The target is an acylphosphatase, a small enzyme that hydrolyses acyl phosphates.

Target sequence: MKRLSALVYGKVQGVFFRRNTELIALKLGLTGYVENLKDGSVKVVAEGEEDKLKDLLVWLHKGPENAIVERVSYDFLQATGEFKTFTKVWSKDAFWL

The site brings together target residues Q13, G14 and F16 to R19, the stretch from N36 to G40, and the tail from K88 to L97. It offers positive charges at target R18, R19 and K88, a negative charge at target D93, and hydrophobic surface at target W90, F95 and L97.

The binder is a nanobody with three binding loops, CDR1 to CDR3, on a supporting framework.

Starting sequence: QVQLQESGGGLVQAGGSLRLSCAASGTTFSIYNVGWYRQAPGKERELVAGIDDEELTKYADSVKSRFTISRDNAKNTVYLQMNSLKPEDTAVYYCAARFLRDLKRVYWGQGTQVTVSS

Predicted starting complex, target first:
């Protein structure tokens, strides 16, 4: 069991990137989370079988229909097993007043 | 000129309900995220409820289960359904929003008064 840590850059917020990542990760049996970051990127942390993580990574380079993915920065790490499911999470407090 | 227009405030008896609306005009960009804030006399403004571009929601503990935030992206409008109102909910309610393609800028409405009588 491994961890994928990825940052997705481009026109990737406001296009249901998080919803589609969540759906695909759950279908692949992965745990973790997806969030929008202040700089306009999408962060994905996923844990599970390495071949399923690679399938997710391929999709992250494509994204949903209305997204334009310009770059994916990623790393494979040791899994911690800390996640029970895959969720989308709130943008960090920098988006709220 | 981008504007946010709140409506639906007023006077209501405790236990009653109100529905606030926040309509955006003067832009073709969709609302990215939006929050309802309130400020009572002598108190700091506080976040009451928020909803993001994928309809994930957040609520202040004091209003959880009583208030519901929702959005209608086709109308660029956000709603706050307020049920089981209490006198302590009395405040001026403001909406604040960011829009897609202008995420660094926050727009504020003028506010609408909500008064809950005992």
């Amino acid at each position: 069991m491994k961890r994928l840590s990825a940052l997705v850059y481009g026109k990737v917020q406001g296009v249901f990137f998080r919803r589609n990542t969540e759906l695909i990760a759950l279908k692949l049996g992965l745990t973790g989370y997806v969030e929008n970051l202040k700089d306009g990127s999408v962060k994905v942390v996923a844990e599970g079988e390495e071949d399923k993580l690679k399938d997710l990574l391929v999709w992250l380079h494509k994204g949903p229909e209305n997204a334009i993915v310009e770059r994916v920065s990623y790393d494979f790490l040791q899994a911690t097993g800390e996640f029970k499911t895959f969720t989308k999470v709130w943008s960090k407090d920098a988006f709220w007043l | 000129q981008v504007q946010l227009q709140e409506s639906g405030g007023g006077l209501v008896q405790a236990g009653g309900s109100l529905r606030l609306s926040c309509a955006a005009s003067g832009t073709t960009f969709s609302i990215y995220n939006v929050g309802w804030y309130r400020q009572a006399p002598g108190k700091e403004r506080e976040l009451v409820a928020g909803i993001d571009d994928e309809e994930l929601t957040k609520y202040a503990d004091s209003v959880k289960s009583r208030f519901t935030i929702s959005r209608d992206n086709a109308k660029n409008t956000v709603y706050l359904q307020m049920n089981s109102l209490k006198p302590e909910d009395t405040a001026v309610y403001y909406c604040a929003a960011r829009f897609l393609r202008d995420l660094k800028r926050v727009y504020w409405g003028q506010g609408t008064q909500v008064t809950v009588s005992s």

Numbering runs sequentially along each chain, without an antibody scheme, and residues belong to the binder unless marked as the target's. Each design is made from and compared with the best so far, called the parent. All structures and effects described here are model predictions, and none has been checked by experiment.

## Design 1: D52N and L100I

Q: What happens when D52N removes a charge from CDR2 and L100I moves a side-chain branch in CDR3?

A: Predicted affinity falls sharply. In the parent, D52 forms a salt bridge with target R18 and L100 rests against target G14. The mutant has no reliably modelled binding position. Asparagine cannot supply the bridge's negative charge, but either mutation could be responsible.

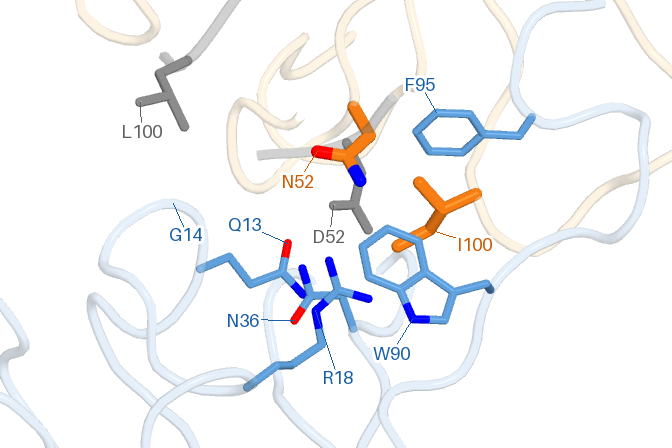
D52N and L100I near target Q13, G14 and R18, with old side chains in gray, new ones in orange and target residues in blue. Here and below, any dashes link polar atoms that lie close in one sampled model; some don't hold up in repeat predictions, and the text doesn't count them.

## Design 2: N33A and L100Q

Q: How does the binder fare with N33A in CDR1 and the polar L100Q in CDR3?

A: It is expected to be a weaker binder. A33 gives up the contact N33 made with target W96, and Q100 only grazes target Q13 and G14, where leucine lay against the glycine. Y32 also loses its hydrogen bond to target Q13. R98 gains contact with target A94, apparently too little to compensate.

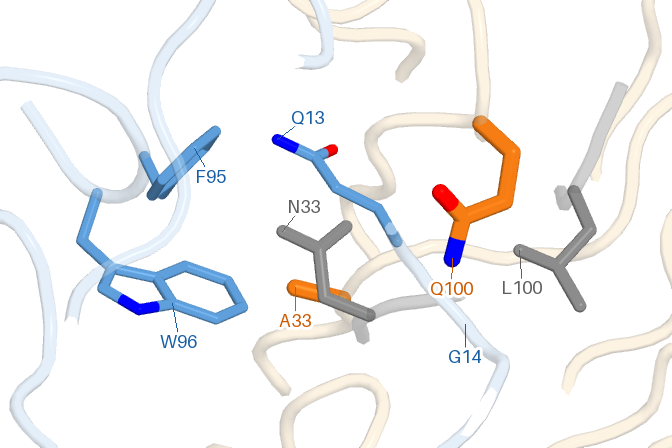
L100Q and N33A with target Q13, G14, F95 and W96.

## Design 3: D52W and V106L

Q: What comes of two larger side chains, D52W in CDR2 and V106L in CDR3?

A: The pair is expected to hurt badly. V106 normally touches target L97, and leucine keeps its hydrophobic character. Tryptophan is the more drastic change, putting a bulky neutral ring in place of the partner of target R18. No dependable complex emerges, so neither effect can be inspected.

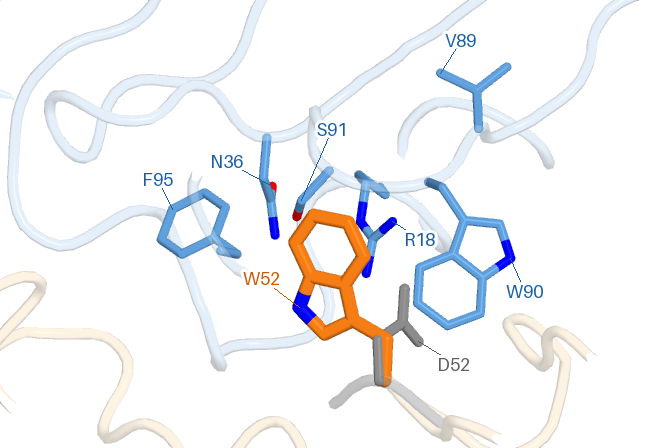
D52W, overlaid on the parent's pose, near target R18, N36 and W90.

## Design 4: E54V and K58L

Q: What if two charged CDR2 residues turn hydrophobic through E54V and K58L?

A: Predicted affinity drops steeply, and the binding position becomes uncertain. E54 forms salt bridges with target R18 and K88 and hydrogen bonds to the backbone of target F17, R18 and R19. Valine's side chain can do neither. That is a likely cause, although K58, which lies against target W90, changes too.

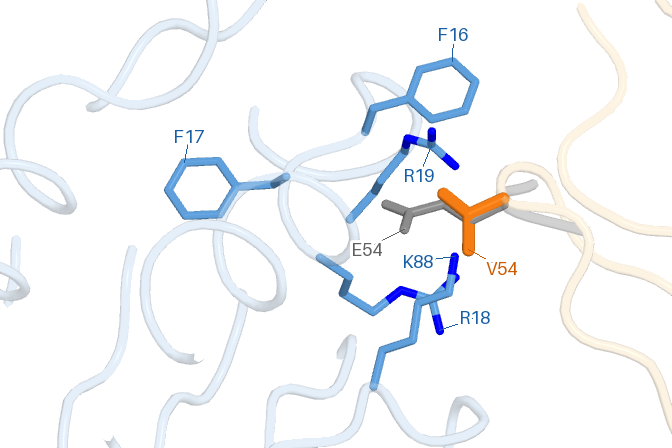
E54V, overlaid on the parent's pose, with target F16 to R19 and K88.

## Design 5: D52G

Q: What does D52G do on its own?

A: It is expected to make a much weaker binder. Glycine leaves no side chain to meet target R18, and the model finds no convincing complex. Changing this one position is enough to unsettle the interface.

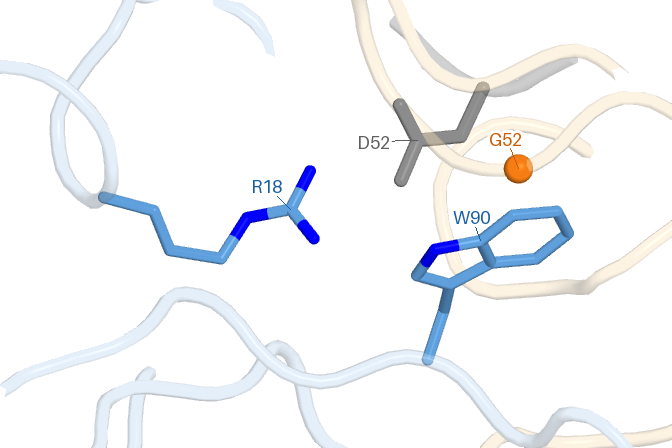
D52G beside target R18 and W90.

## Design 6: D52E

Q: How about D52E, which keeps the negative charge?

A: Predicted affinity again falls a long way, with no secure placement on the target. Glutamate could in principle pair with target R18, but it is one carbon longer. The inference is that the position needs aspartate's geometry, and charge alone is insufficient.

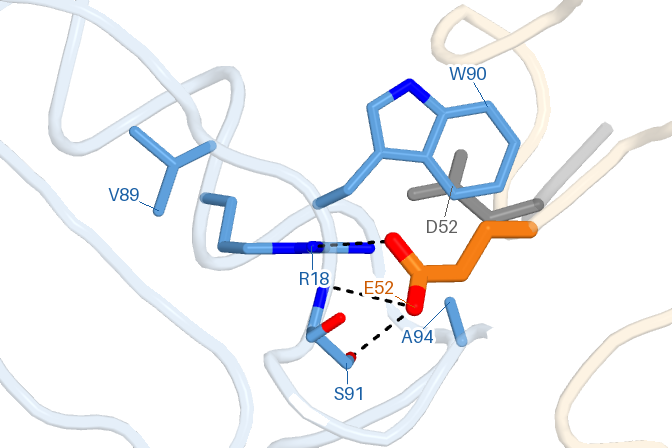
D52E with target R18, V89, W90 and S91.

## Design 7: L56P and R98D

Q: What follows from L56P in CDR2 together with the charge reversal R98D in CDR3?

A: A far weaker binder is expected, and its position cannot be resolved. L56 covers target K88, V89 and W90, while R98 lies on target F95 and hydrogen bonds to its backbone. Proline may distort CDR2, and aspartate may be repelled by target D93. The two effects cannot be separated.

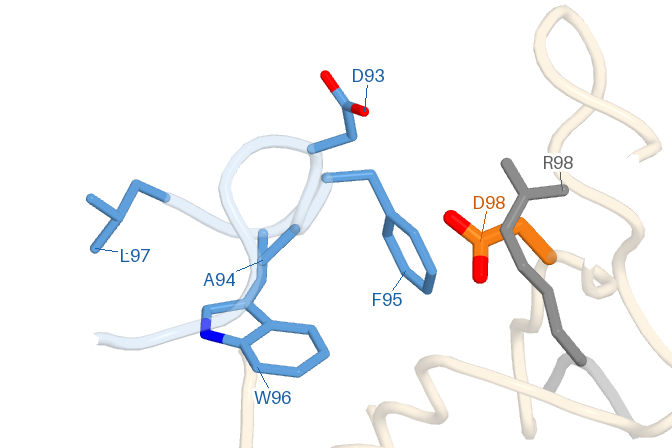
R98D beside the target stretch from D93 to L97.

## Design 8: Y32R and V34A

Q: How do Y32R and V34A, both in CDR1, affect the binder?

A: Predicted affinity rises markedly. Y32 hydrogen bonded to target Q13 and N36 and lay against target Q13 and F95. R32 keeps the bond to target Q13, adds one to target S91 and forms a salt bridge with target D93. V34 only brushed target W96, and A34 has no lasting contact.

Elsewhere, N33 meets target A94, and L47 and K58 settle against target F95 as R98 comes off that ring. The new charge pair is a plausible explanation, though neither mutation is tested alone. This design becomes the parent.

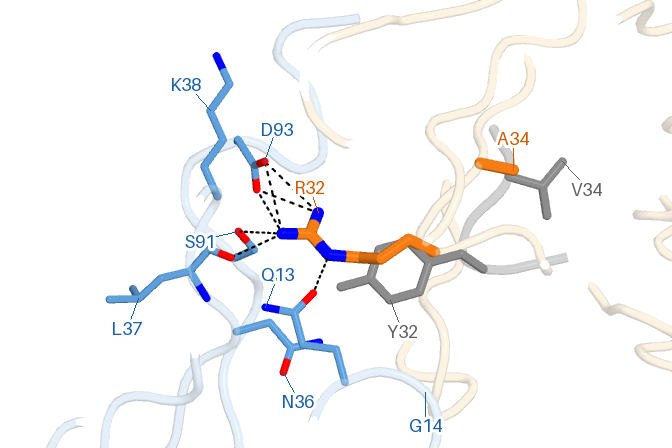
Y32R and V34A with target Q13, N36, S91 and D93.

## Design 9: A34S and L103V

Q: What is the effect of two modest swaps, A34S in CDR1 and L103V in CDR3?

A: They are expected to hurt. Neither alanine nor serine at 34 holds a target contact. L103 skims target Q13 and L37 to G40, whereas the shorter valine skims only target K38 to G40. Such faint contacts do not clearly explain the decline.

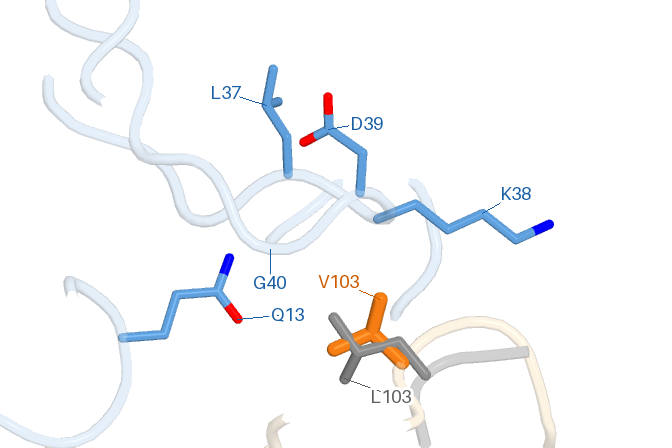
L103V near target Q13 and L37 to G40.

## Design 10: D53P

Q: What happens when D53P puts a proline into CDR2?

A: Predicted affinity falls heavily. D53 forms a salt bridge with target R18 and hydrogen bonds to target N36 and the backbone of target G14. Proline lacks the carboxylate and constrains the loop, either of which may explain why no reliable complex is found.

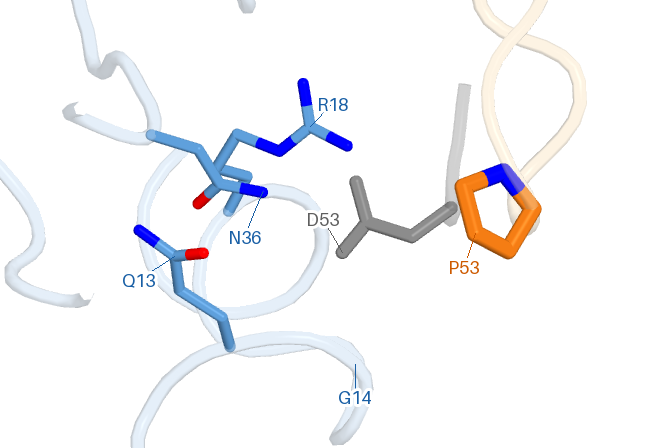
D53P with target Q13, G14, R18 and N36.

## Design 11: G35W and R101G

Q: What results from adding bulk with G35W in CDR1 while removing it with R101G in CDR3?

A: This is expected to be a stronger binder. G35 had no stable contact, but W35 nestles against target W90, A94 and L97 and hydrogen bonds to the backbone of target A94. L47 loses touch with target F95. Position 101 holds no contact before or after, so filling hydrophobic space is the likelier reason, though R101G may contribute. Both mutations carry forward.

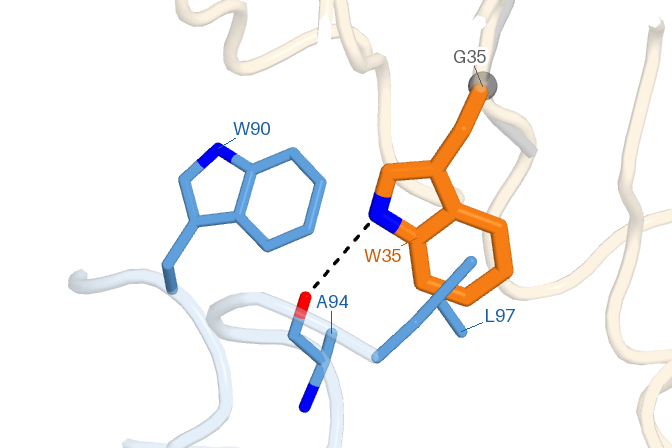
G35W with target W90, A94 and L97.

## Design 12: R32H and N33R

Q: What if the CDR1 arginine moves one place along, through R32H and N33R?

A: Predicted affinity drops substantially. H32 keeps the hydrogen bond to target Q13 and touches target W96, but loses the salt bridge to target D93 and the bonds to target S91 and the L37 backbone. R33 reaches further than asparagine did, lying on target W90 and W96 and bonding to the target L97 backbone. Meanwhile, W35 loses its hold on target A94. The new contacts apparently cannot replace the old ones.

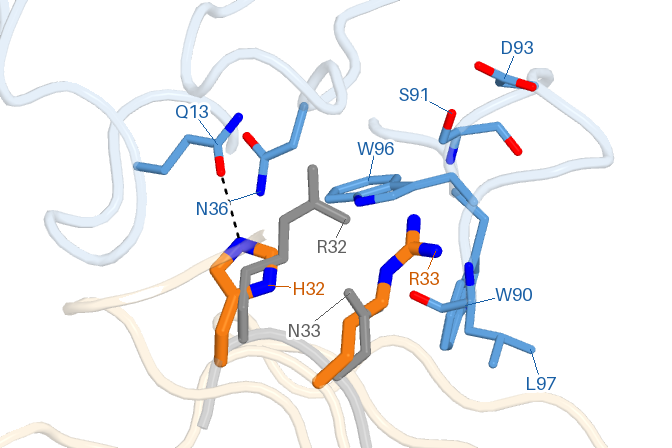
R32H and N33R with target Q13, W90, D93, W96 and L97.

## Design 13: G50M

Q: How does G50M, a longer side chain in CDR2, turn out?

A: It is expected to help. G50 hardly reached target W90, while M50 fits against both target W90 and F95. L56 also gains contact with target K88, and R98 with target D93. Flexible, nonpolar methionine probably fills space beside the aromatic rings. This becomes the new parent.

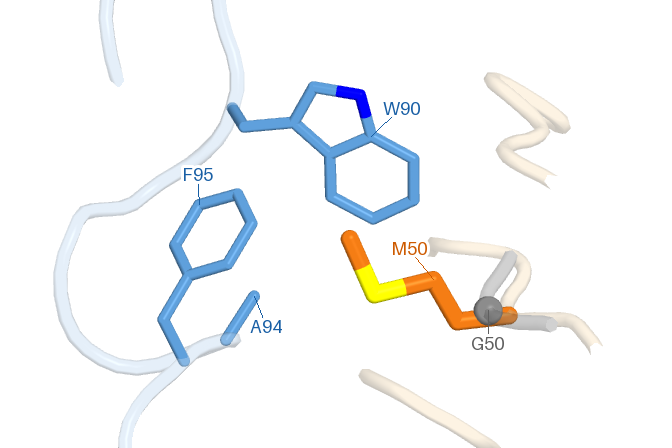
G50M with target W90, A94 and F95.

## Design 14: R32I and L56I

Q: What do two isoleucines do, R32I in CDR1 and L56I in CDR2?

A: They are expected to make a much weaker binder. I56 touches target K88, V89 and W90 just as leucine did. I32, however, only brushes target Q13 and G14, giving up arginine's hydrogen bonds and its bridge to target D93. W35 also slips off target A94, and M50 and K58 off target F95. This points to position 32 without isolating it.

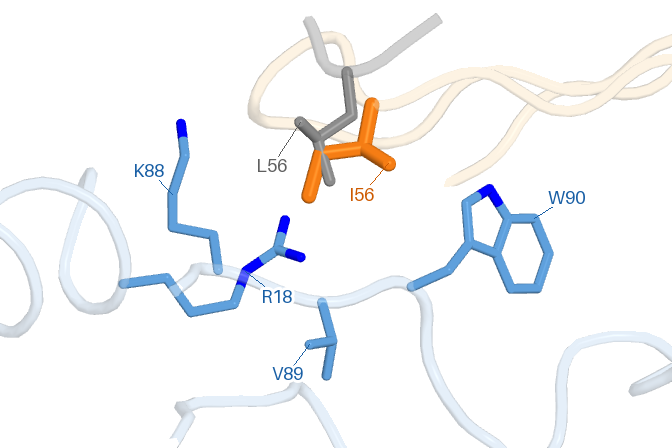
L56I with target R18, K88, V89 and W90.

## Design 15: D52N and L103E

Q: What happens when D52N removes an acid from CDR2 and L103E adds one to CDR3?

A: Predicted affinity falls steeply, leaving no trustworthy pose. In this parent, D52 touches target W90 as well as pairing with target R18. L103 only skirts target Q13 and L37 to G40, so an acid there seems poorly placed to take over from D52.

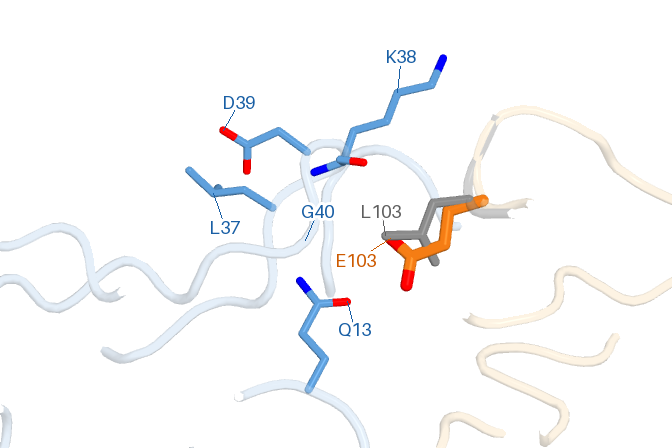
L103E, overlaid on the parent's pose, near target Q13 and L37 to G40.

## Design 16: D52L

Q: How does the hydrophobic D52L fare in CDR2?

A: It is expected to hurt severely. Leucine might suit the neighbouring target W90, but it offers nothing to the charge of target R18. The model cannot place this binder with confidence.

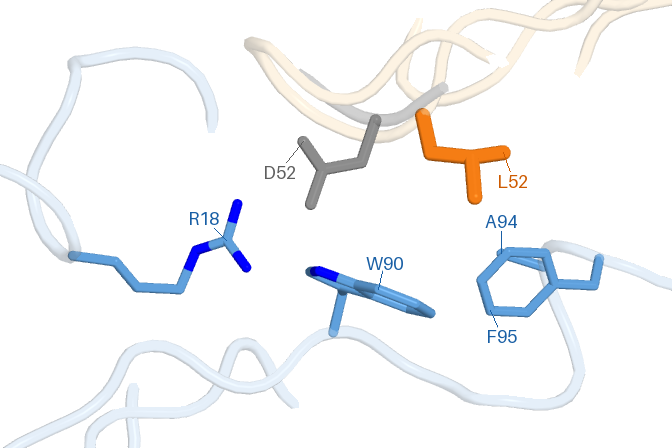
D52L with target R18, W90, A94 and F95.

## Design 17: D53I and L56E

Q: What if the CDR2 acid is relocated by D53I and L56E?

A: A far weaker binder is expected, with no settled position. Isoleucine cannot make the polar links of D53 to target G14, R18 and N36. Glutamate at 56 might pair with target K88, but it also brings charge against target V89 and W90. Either change could be costly.

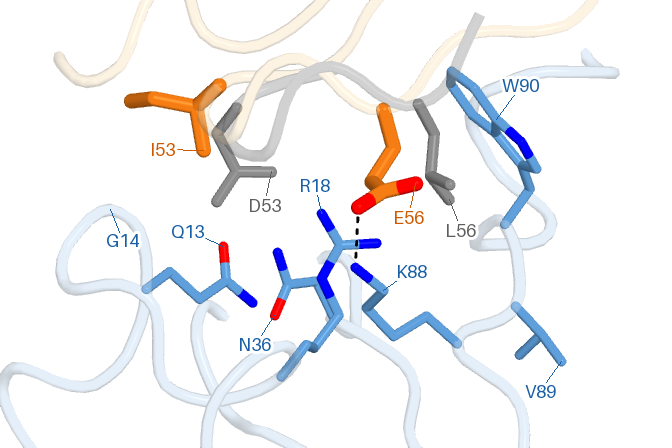
L56E and D53I with target G14, R18, N36 and K88 to W90.

## Design 18: D52N

Q: What does D52N do without a second mutation?

A: Predicted affinity falls sharply, and again no reliable complex forms. Asparagine is nearly the size of aspartate but cannot form a salt bridge with target R18. Taken with D52E, this suggests that charge and length both matter.

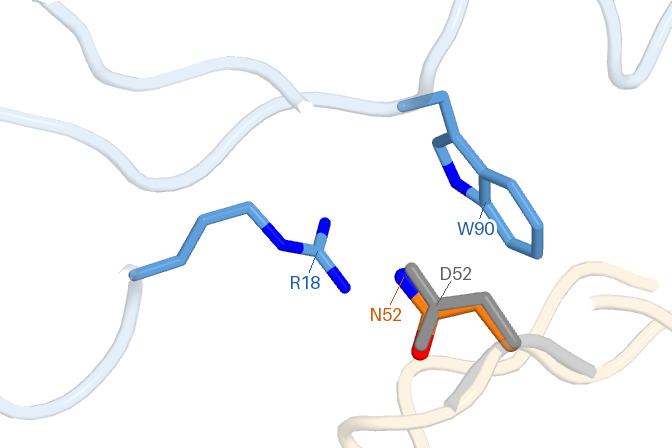
D52N, overlaid on the parent's pose, beside target R18 and W90.

## Design 19: L100P

Q: What is the effect of L100P in CDR3?

A: It is expected to hurt considerably. L100 rests on target Q13 and G14, and proline keeps neither contact. Y37 gains a hydrogen bond to the target L97 backbone, but R32 loses its links to target L37 and D93, and L56 leaves target K88. Proline may reshape the loop and shift the wider interface.

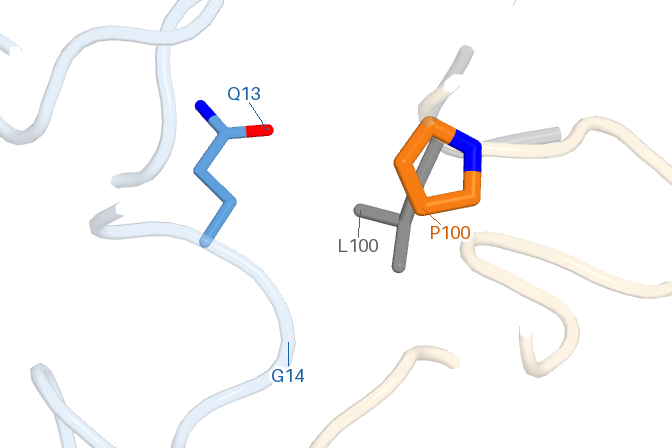
L100P beside target Q13 and G14.

## What this target wants

The best design overall is design 13, carrying Y32R, V34A, G35W, G50M and R101G. It has a confidently modelled interface and is expected to be a much stronger binder than the starting nanobody.

Final sequence: QVQLQESGGGLVQAGGSLRLSCAASGTTFSIRNAWWYRQAPGKERELVAMIDDEELTKYADSVKSRFTISRDNAKNTVYLQMNSLKPEDTAVYYCAARFLGDLKRVYWGQGTQVTVSS

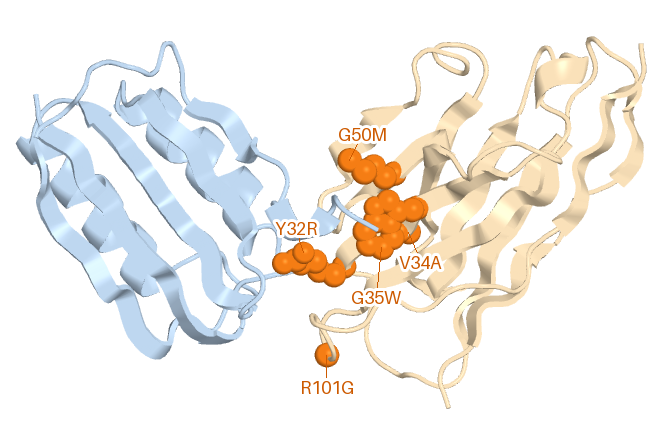
The whole final complex, with the target in pale blue, the binder in pale orange and side chains that differ from the start as orange spheres.

The predictions favor an acidic CDR2 cluster, D52, D53 and E54, around target R18. Position 52 is the clearest case, since neutral replacements and even glutamate all lose the modelled complex. On the other side of the charge pattern, they favor arginine at 32, which joins R98 in pairing with target D93.

Against the target's hydrophobic tail, they favor large, mostly nonpolar side chains. W35 meets target A94 and L97, M50 meets target W90 and F95, and L56 covers target K88 to W90. Y37, V106 and W108 surround target L97, while leucine at 100 suits target Q13 and G14.

The predictions argue against removing the CDR2 acids, replacing R32 or putting proline at 53 or 100. They favor keeping the charge pairs intact and filling the space beside the tail where the binder offers only glycine.